# Antibody variants against a Pedobacter DUF3606 protein

## The starting interface

The target was a DUF3606 domain-containing protein from Pedobacter, possibly represented by a single domain, and the binder was an antibody Fv. All structures and binding effects are model predictions, so experiments could give different results.

Target sequence: MNNFPSLPNKKSIIDLTDEKAQHYWAARLGTTIEGLKSAIRACQSMEAEEVQAYIQDSARTRKLWAADRAHLFG

Starting design: VH: EVQLVESGGSVVQPGRALRLSCAASGIYYPFDKMYWVRQAPGKGLEWLGYIRSDGSGTYYADSVKGRFTISRDNSKNTLYLQMNSLRIEDTAVYYCAKREIHPVPDPRYTFVWGQGTTVTVSS VL: QSVLTQPRSVSGSPGQSVTISCTGTSSDFGGYYKVSWYQQHPGKAPKFMIYDDSRRASGVPDRFSGSKSGNTASLIISGLQAEDEADYYCSSLSSSNNWVFGGGTQLTVL

Here is the predicted structure of the unmutated complex.
């Protein structure tokens, strides 16, 4: 579980243009650097709040998604 | 099949307002992010912005920030674009768009577009 | 105004291969973000063709492929057919969280 505090009130953009930024954001959001890049692509946003929400709730969201998909396709 | 249908385009004078709608049906991947894109006559495509699946956040291109507002009504599967202080350069075809994921043996994404609605700003 | 640079036009004969390029800075591609490609016939909405640099969208023929090397993405169309005559746009997400399009490329099949 990621123990870092919640993001500040204003929007933060995840900018991975240098190696230190990559390590900082991966640690802050409780994932690997490649996991972070994958999450950004999956939620199609570099807003830290949106990416954090995706990472924190991804398993629950995928579970609901799988149930909906199974219903639609029998 | 997923379908997106835009409506509300018309001819208006500069400085006026207009509200566009995008009705979505046949959705496999409900309540995903939805987008607005425009294309001026004879010009390329321009991303305008998006709204999160729950309506909690929006993003806007600098060209429209402060003048346009994106909203959605998930009970009606409808996306809205409120356009204020319209300018001649806002003349364009306006498209809504949404990602979908097809459930095939080799899952693939698609990105579905509406057919567009035309806004003309002229005096 | 496009951020990503594409040639204004390219042409090819039926059966040949053509390549459409899309060039930006590292920051224009978010340093790692991938490229999508759209096809647009006159008077019609864009059609999603390629995502994640090289993956074909559902229903897109095998003769369409994509790649990216450094800061240049490429759409490759092999076995060119008359119906491939269209405008093609690349798109990505910049490091400042701005969605961007290329300026578009008009493909003519001669």
């Amino acid at each position: 579980m990621n123990n870092f505090p919640s993001l500040p009130n204003k929007k933060s953009i995840i900018d991975l243009t240098d190696e230190k930024a990559q390590h900082y954001w991966a640690a802050r959001l409780g994932t690997t650097i490649e996991g972070l890049k994958s999450a950004i692509r999956a939620c199609q946003s570099m807003e830290a709040e949106e990416v954090q929400a995706y990472i924190q709730d991804s398993a629950r969201t995928r579970k609901l998604w799988a149930a909906d998909r199974a219903h639609l396709f029998g | 099949e997923v379908q997106l249908v835009e409506s509300g385009g018309s001819v208006v004078q500069p400085g006026r307002a207009l509200r566009l709608s995008c009705a979505a049906s046949g959705i496999y991947y409900p309540f995903d992010k939805m987008y607005w894109v425009r294309q001026a006559p004879g010009k390329g495509l321009e991303w305008l912005g998006y709204i999160r699946s729950d309506g909690s956040g929006t993003y806007y291109a600098d060209s429209v920030k402060g003048r346009f507002t994106i909203s959605r009504d998930n009970s009606k599967n409808t996306l809205y674009l409120q356009m204020n202080s319209l300018r001649i350069e806002d003349t364009a075809v306006y498209y809504c768009a949404k990602r979908e994921i097809h459930p095939v043996p080799d899952p693939r994404y698609t990105f579905v577009w509406g057919q567009g609605t035309t806004v003309t700003v002229s005096s | 105004q496009s951020v990503l640079t594409q040639p204004r036009s390219v042409s090819g004969s039926p059966g040949q291969s053509v390549t459409i390029s899309c060039t930006g800075t590292s920051s224009d591609f978010g340093g790692y973000y991938k490229v999508s490609w759209y096809q647009q016939h006159p008077g019609k909405a864009p059609k999603f063709m390629i995502y994640d640099d090289s993956r074909r969208a559902s229903g897109v023929p095998d003769r369409f492929s994509g790649s990216k090397s450094g800061n240049t993405a490429s759409l490759i169309i092999s076995g060119l057919q008359a119906e491939d005559e269209a405008d093609y746009y690349c798109s990505s997400l910049s490091s400042s969280n701005n969605w961007v399009f290329g300026g578009g490329t008009q493909l003519t099949v001669l």

Numbering is sequential along each chain and follows no antibody scheme. Residues labeled heavy or light belong to the binder.

The Fv initially straddled the target's Q44–E47 loop. Heavy K33 and R52 formed salt bridges with target E50, and heavy Y29 lay against target W65. Light Y32 and Y33 covered the helix bearing target I40 and R41, while light L93, N97 and W99 lined the loop. Each step mutated the current lead, initially this design, and was compared with it.

## Contacts around target Q44 and W65

Step 1, heavy T58P+R99L+H102R, ranked lower than the starting design. No reliable pose emerged. Heavy T58 had made a backbone hydrogen bond to target K11, and heavy R99 had bonded to the target A42 backbone while resting on Q44. Proline restricts the backbone and leucine has no polar tip, so either could have disturbed these contacts.

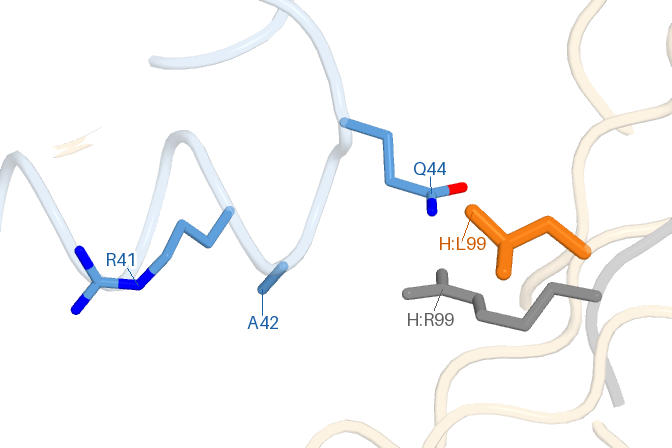
Heavy R99L overlaid on the earlier pose near target R41, A42 and Q44, with the old side chain gray, the new one orange and target residues blue. Each close-up shows one of several predicted models, with close polar atoms joined by dashes; the description keeps to bonds found in a majority of the models.

In step 2, heavy Y29H+Y109F with light W99T was disfavored by the calculation. Its placement was also uncertain. Heavy Y29 had packed against and hydrogen-bonded to target W65, and light W99 had covered target Q44. Smaller replacements may have supplied too little surface.

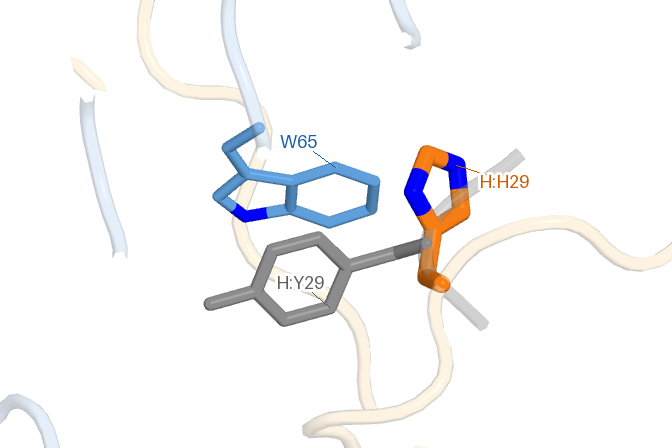
Heavy Y29H overlaid on the earlier pose beside target W65.

## CDR-L1 and the neighboring loops

Step 3 combined heavy G57S+T58I with light Y32I and ranked higher, becoming the current lead. Light I32 retained the tyrosine's packing on target L16 and K37, gave up I40 and M46, and added a backbone hydrogen bond to R41. Heavy S57 reached target E50, while heavy I58 only grazed K11. Heavy F31 settled onto target A53, Y54 and D57, although heavy R52 lost its E47 salt bridge. The compact isoleucine on the light chain may have allowed a better overall fit, but its contribution was not isolated.

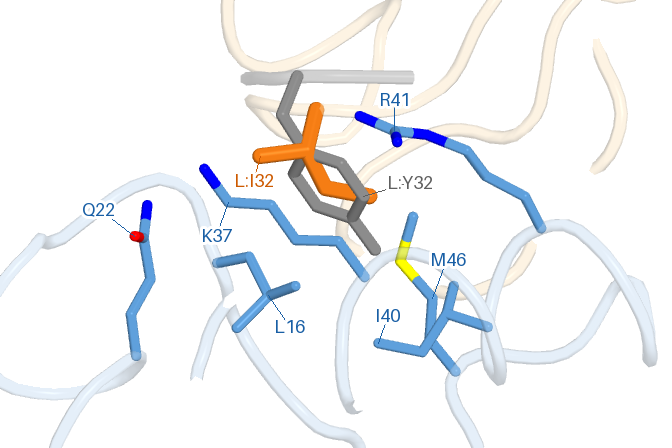
Light Y32I among target L16, K37, I40, R41 and M46.

With heavy I101H+H102D+D106E, step 4 was expected to be a much weaker binder. The model could not place it confidently. Heavy I101 had nestled against target C43, Q44 and Y54, and heavy H102 had bonded to Y54 through its backbone. A polar ring at heavy 101 plausibly suited this partly hydrophobic site poorly.

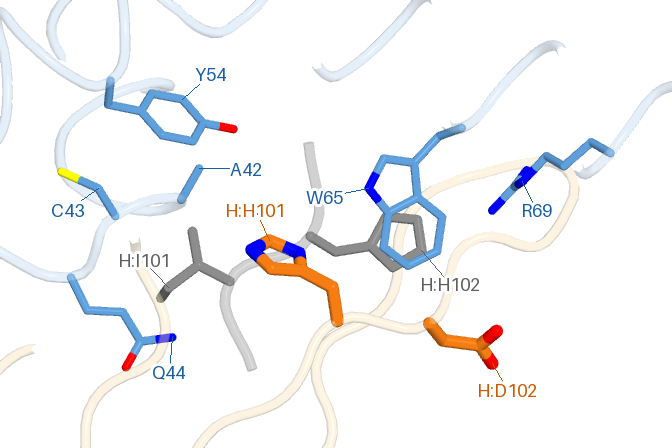
Heavy I101H+H102D overlaid on the earlier pose near target C43, Q44, Y54 and W65.

Light Y33H+S94V+S95D, in step 5, ranked far lower. There was no dependable pose. Light Y33 had spanned target I40, R41, Q44 and M46, a surface that histidine may cover less well. The serines had made only glancing contacts, but light D95 could also have been repelled by nearby target D15.

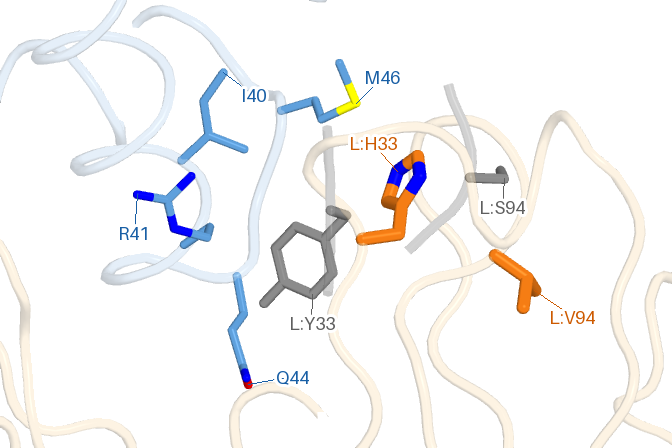
Light Y33H+S94V near target I40, R41, Q44 and M46.

Step 6 paired heavy P105L with light G31Y and was strongly favored by the calculation, replacing the current lead. Light G31 had scarcely reached target L16 and T17, whereas the tyrosine packed against both. Heavy L105 lost the proline's contact with target R62 and had no steady partner in this model. The added aromatic surface was the likelier source of the gain.

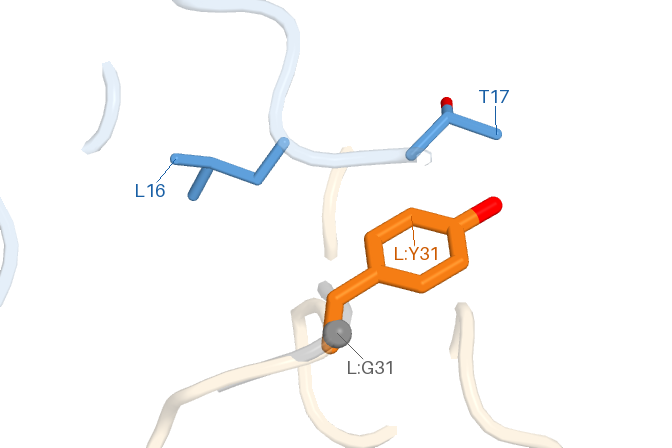
Light G31Y beside target L16 and T17.

For step 7, heavy P103L with light I32T+L93W ranked far lower. Its binding position was unresolved. Threonine introduced a hydroxyl where light I32 had packed on target L16, K37 and I40, and tryptophan may have been too bulky where light L93 had met target Q44, S45 and M46. Heavy P103 had lacked a steady contact at this stage.

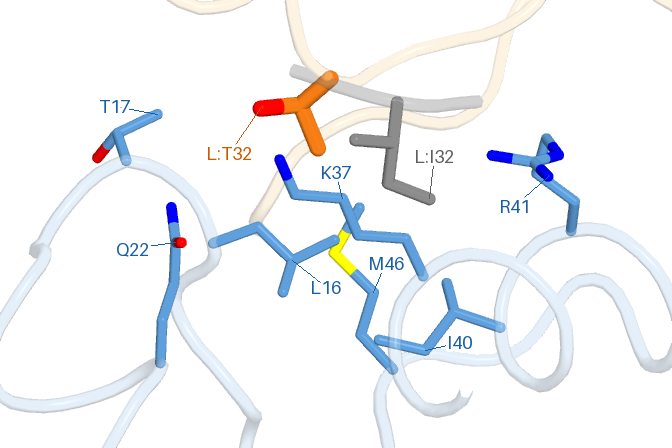
Light I32T near target L16, K37, I40 and R41.

## The heavy chain along the target A53–W65 helix

Step 8, heavy Y28F+P30R, was expected to be a stronger binder and became the current lead. Neither aromatic residue at heavy 28 held a steady contact, and neither had heavy P30. The new arginine formed a salt bridge with target D57, which probably outweighed its proximity to positively charged R60 and the loss of the light Y33 hydrogen bond to the target R41 backbone.

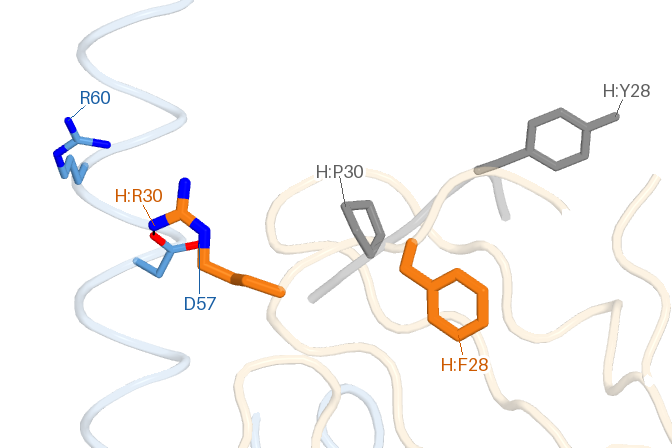
Heavy P30R+Y28F near target D57 and R60, with the old binder overlaid on the new pose.

The calculation strongly disfavored step 9, heavy F31T+I101H with light S95V. The pose shifted. Heavy T31 no longer covered target A53, Y54 and D57, and heavy H101 lost the isoleucine's contacts, while light V95 remained peripheral. Backbone bonds from heavy H102 and P103 to target Y54 and S58 also disappeared. New contacts elsewhere apparently could not replace the hydrophobic packing around target Y54.

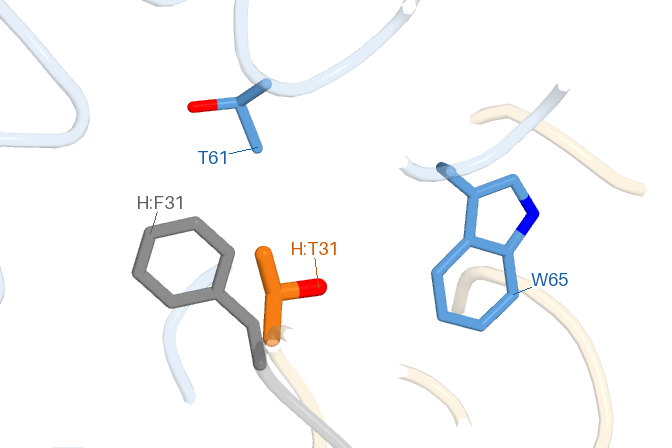
Heavy F31T near target T61 and W65, with the old binder overlaid on the new pose.

Step 10 introduced heavy S57Y+V104T and ranked far lower. Heavy Y57 exchanged the serine's hydrogen bond to target E50 for packing on E47 and E50. Heavy V104 had rested on target T61, R62 and W65, but the similarly shaped, more polar threonine merely brushed Y54 and R62. Heavy L105 also lost the contact it had by then acquired with target W65. Both sites seemed sensitive to side-chain polarity or size.

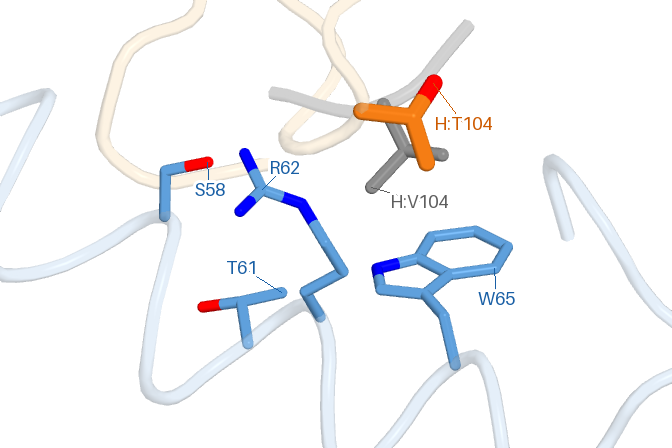
Heavy V104T near target S58, T61, R62 and W65.

## CDR-H2 and the flanking contacts

Heavy S56L+Y59R with light I32V, in step 11, was expected to be a much weaker binder. Heavy R59 gained a salt bridge with target E47, heavy 56 stayed out of steady contact, and light V32 kept the isoleucine's partners. Light Y33 lost its packing on target R41, but the contacts did not explain so large a drop.

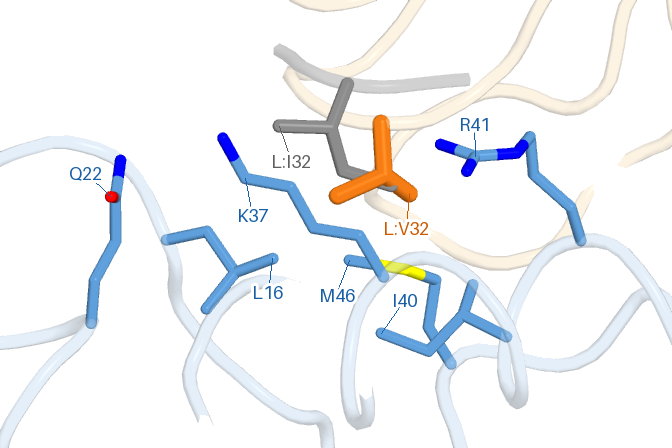
Light I32V among target L16, K37, I40 and R41.

In step 12, heavy P103S with light S94Y was strongly disfavored by the calculation. No convincing complex resulted. In the current lead, heavy P103 packed on target D57, S58 and T61 and made a backbone hydrogen bond to S58. Serine may have loosened that turn, or tyrosine may have crowded the space near target M46.

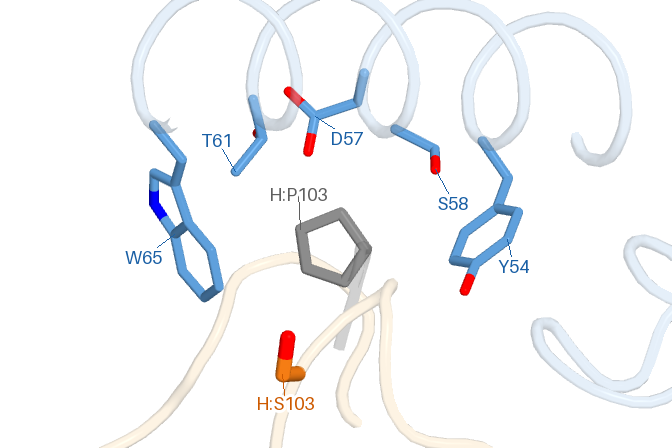
Heavy P103S overlaid on the earlier pose near target D57, S58 and T61.

Step 13, heavy F31I with light S94N, ranked far lower. The pose could not be trusted. Isoleucine preserved hydrophobicity at heavy 31 but lacked the flat ring that had covered target A53, Y54 and D57, suggesting that shape mattered. Light S94 had only skimmed target M46, though its replacement could also have contributed.

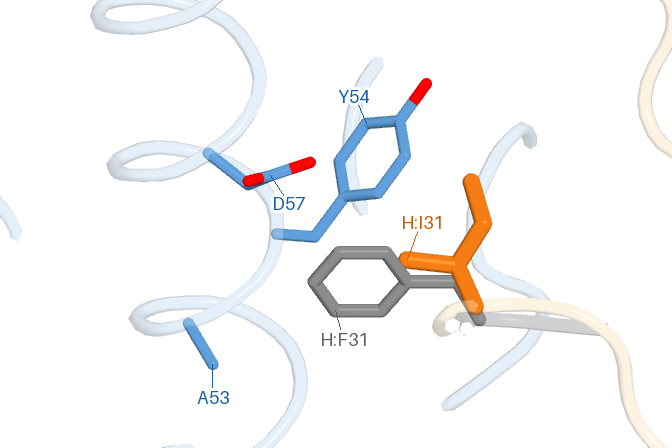
Heavy F31I overlaid on the earlier pose near target A53, Y54 and D57.

Step 14 restored the starting residues through light Y31G+I32Y and was expected to give a much weaker binder. Glycine lost the packing on target L16 and T17. Light Y32 still reached target L16 and K37, but lacked the I40 contact and the backbone bond to R41. Heavy P103 and V104 also withdrew from target S58 and T61, suggesting that CDR-L1 helped seat the whole Fv.

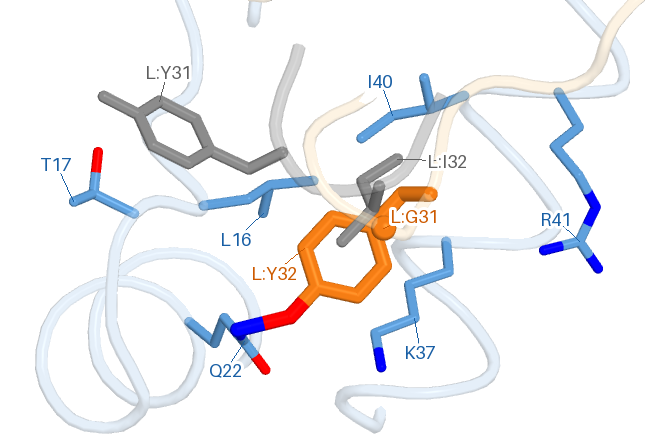
Light I32Y+Y31G near target L16, T17, K37, I40 and R41.

With heavy Y50H+Y59D, step 15 ranked far lower. Histidine lost the tyrosine's hydrogen bond to target E50. Heavy D59 made a new salt bridge with target K11 but sat near negatively charged E47. The pose shifted, and although heavy R52 regained target E47, heavy S57 lost E50 and heavy I101 and H102 lost Y54. Those central contacts probably mattered more than the added salt bridges.

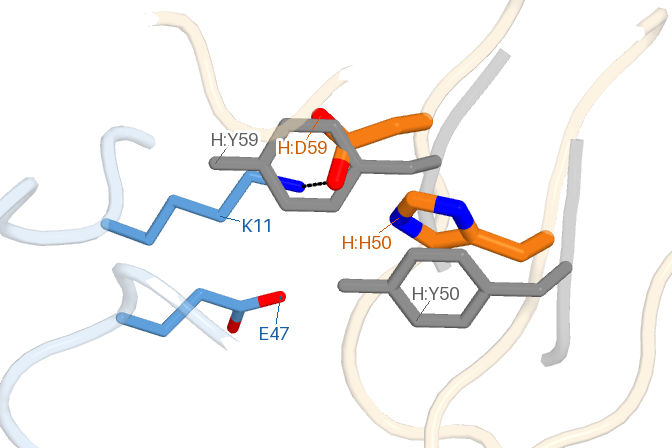
Heavy Y59D+Y50H near target K11 and E47, with the old binder overlaid on the new pose.

## The resulting interface

The best design came from step 8 and carried heavy Y28F+P30R+G57S+T58I+P105L and light G31Y+Y32I. It ranked far higher than the start, with a confidently predicted interface.

Final design: VH: EVQLVESGGSVVQPGRALRLSCAASGIFYRFDKMYWVRQAPGKGLEWLGYIRSDGSSIYYADSVKGRFTISRDNSKNTLYLQMNSLRIEDTAVYYCAKREIHPVLDPRYTFVWGQGTTVTVSS VL: QSVLTQPRSVSGSPGQSVTISCTGTSSDFGYIYKVSWYQQHPGKAPKFMIYDDSRRASGVPDRFSGSKSGNTASLIISGLQAEDEADYYCSSLSSSNNWVFGGGTQLTVL

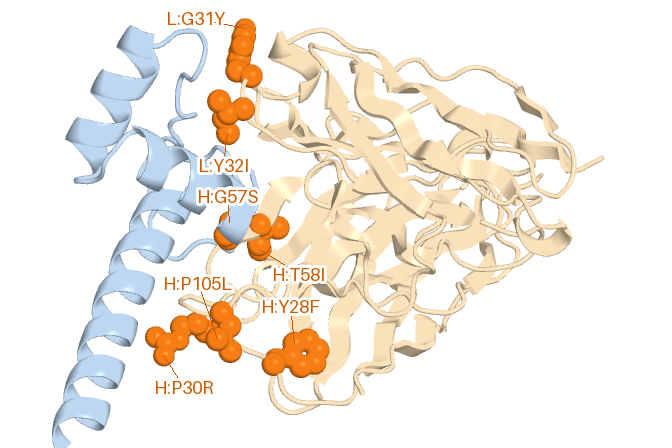
The final complex, with the target pale blue, the binder pale orange and side chains that differ from the start as orange spheres.

Because mutations always came in groups, preferences at single positions remain inferences. The predictions favored nonpolar packing on both sides of the target's Q44–E47 loop. On one side, aromatic light Y31 and Y33 flanked aliphatic light I32 over target L16, T17, K37, I40 and R41. On the other, aromatic heavy F31 and aliphatic heavy I101 met target Y54, while heavy P103, V104 and L105 followed the helix to W65. Light L93 and W99 covered the loop itself.

The favored polar contacts were a positive charge at heavy 30 facing target D57, hydrogen-bond donors at heavy 33, 50 and 57 around target E50, and heavy R99 at target Q44. The calculations argued against sets of mutations that shrank the contacting aromatic rings at heavy 31 or light 31 and 33, made heavy 101 or 104 polar, replaced heavy P103 or light S94, or added a charge at heavy 59.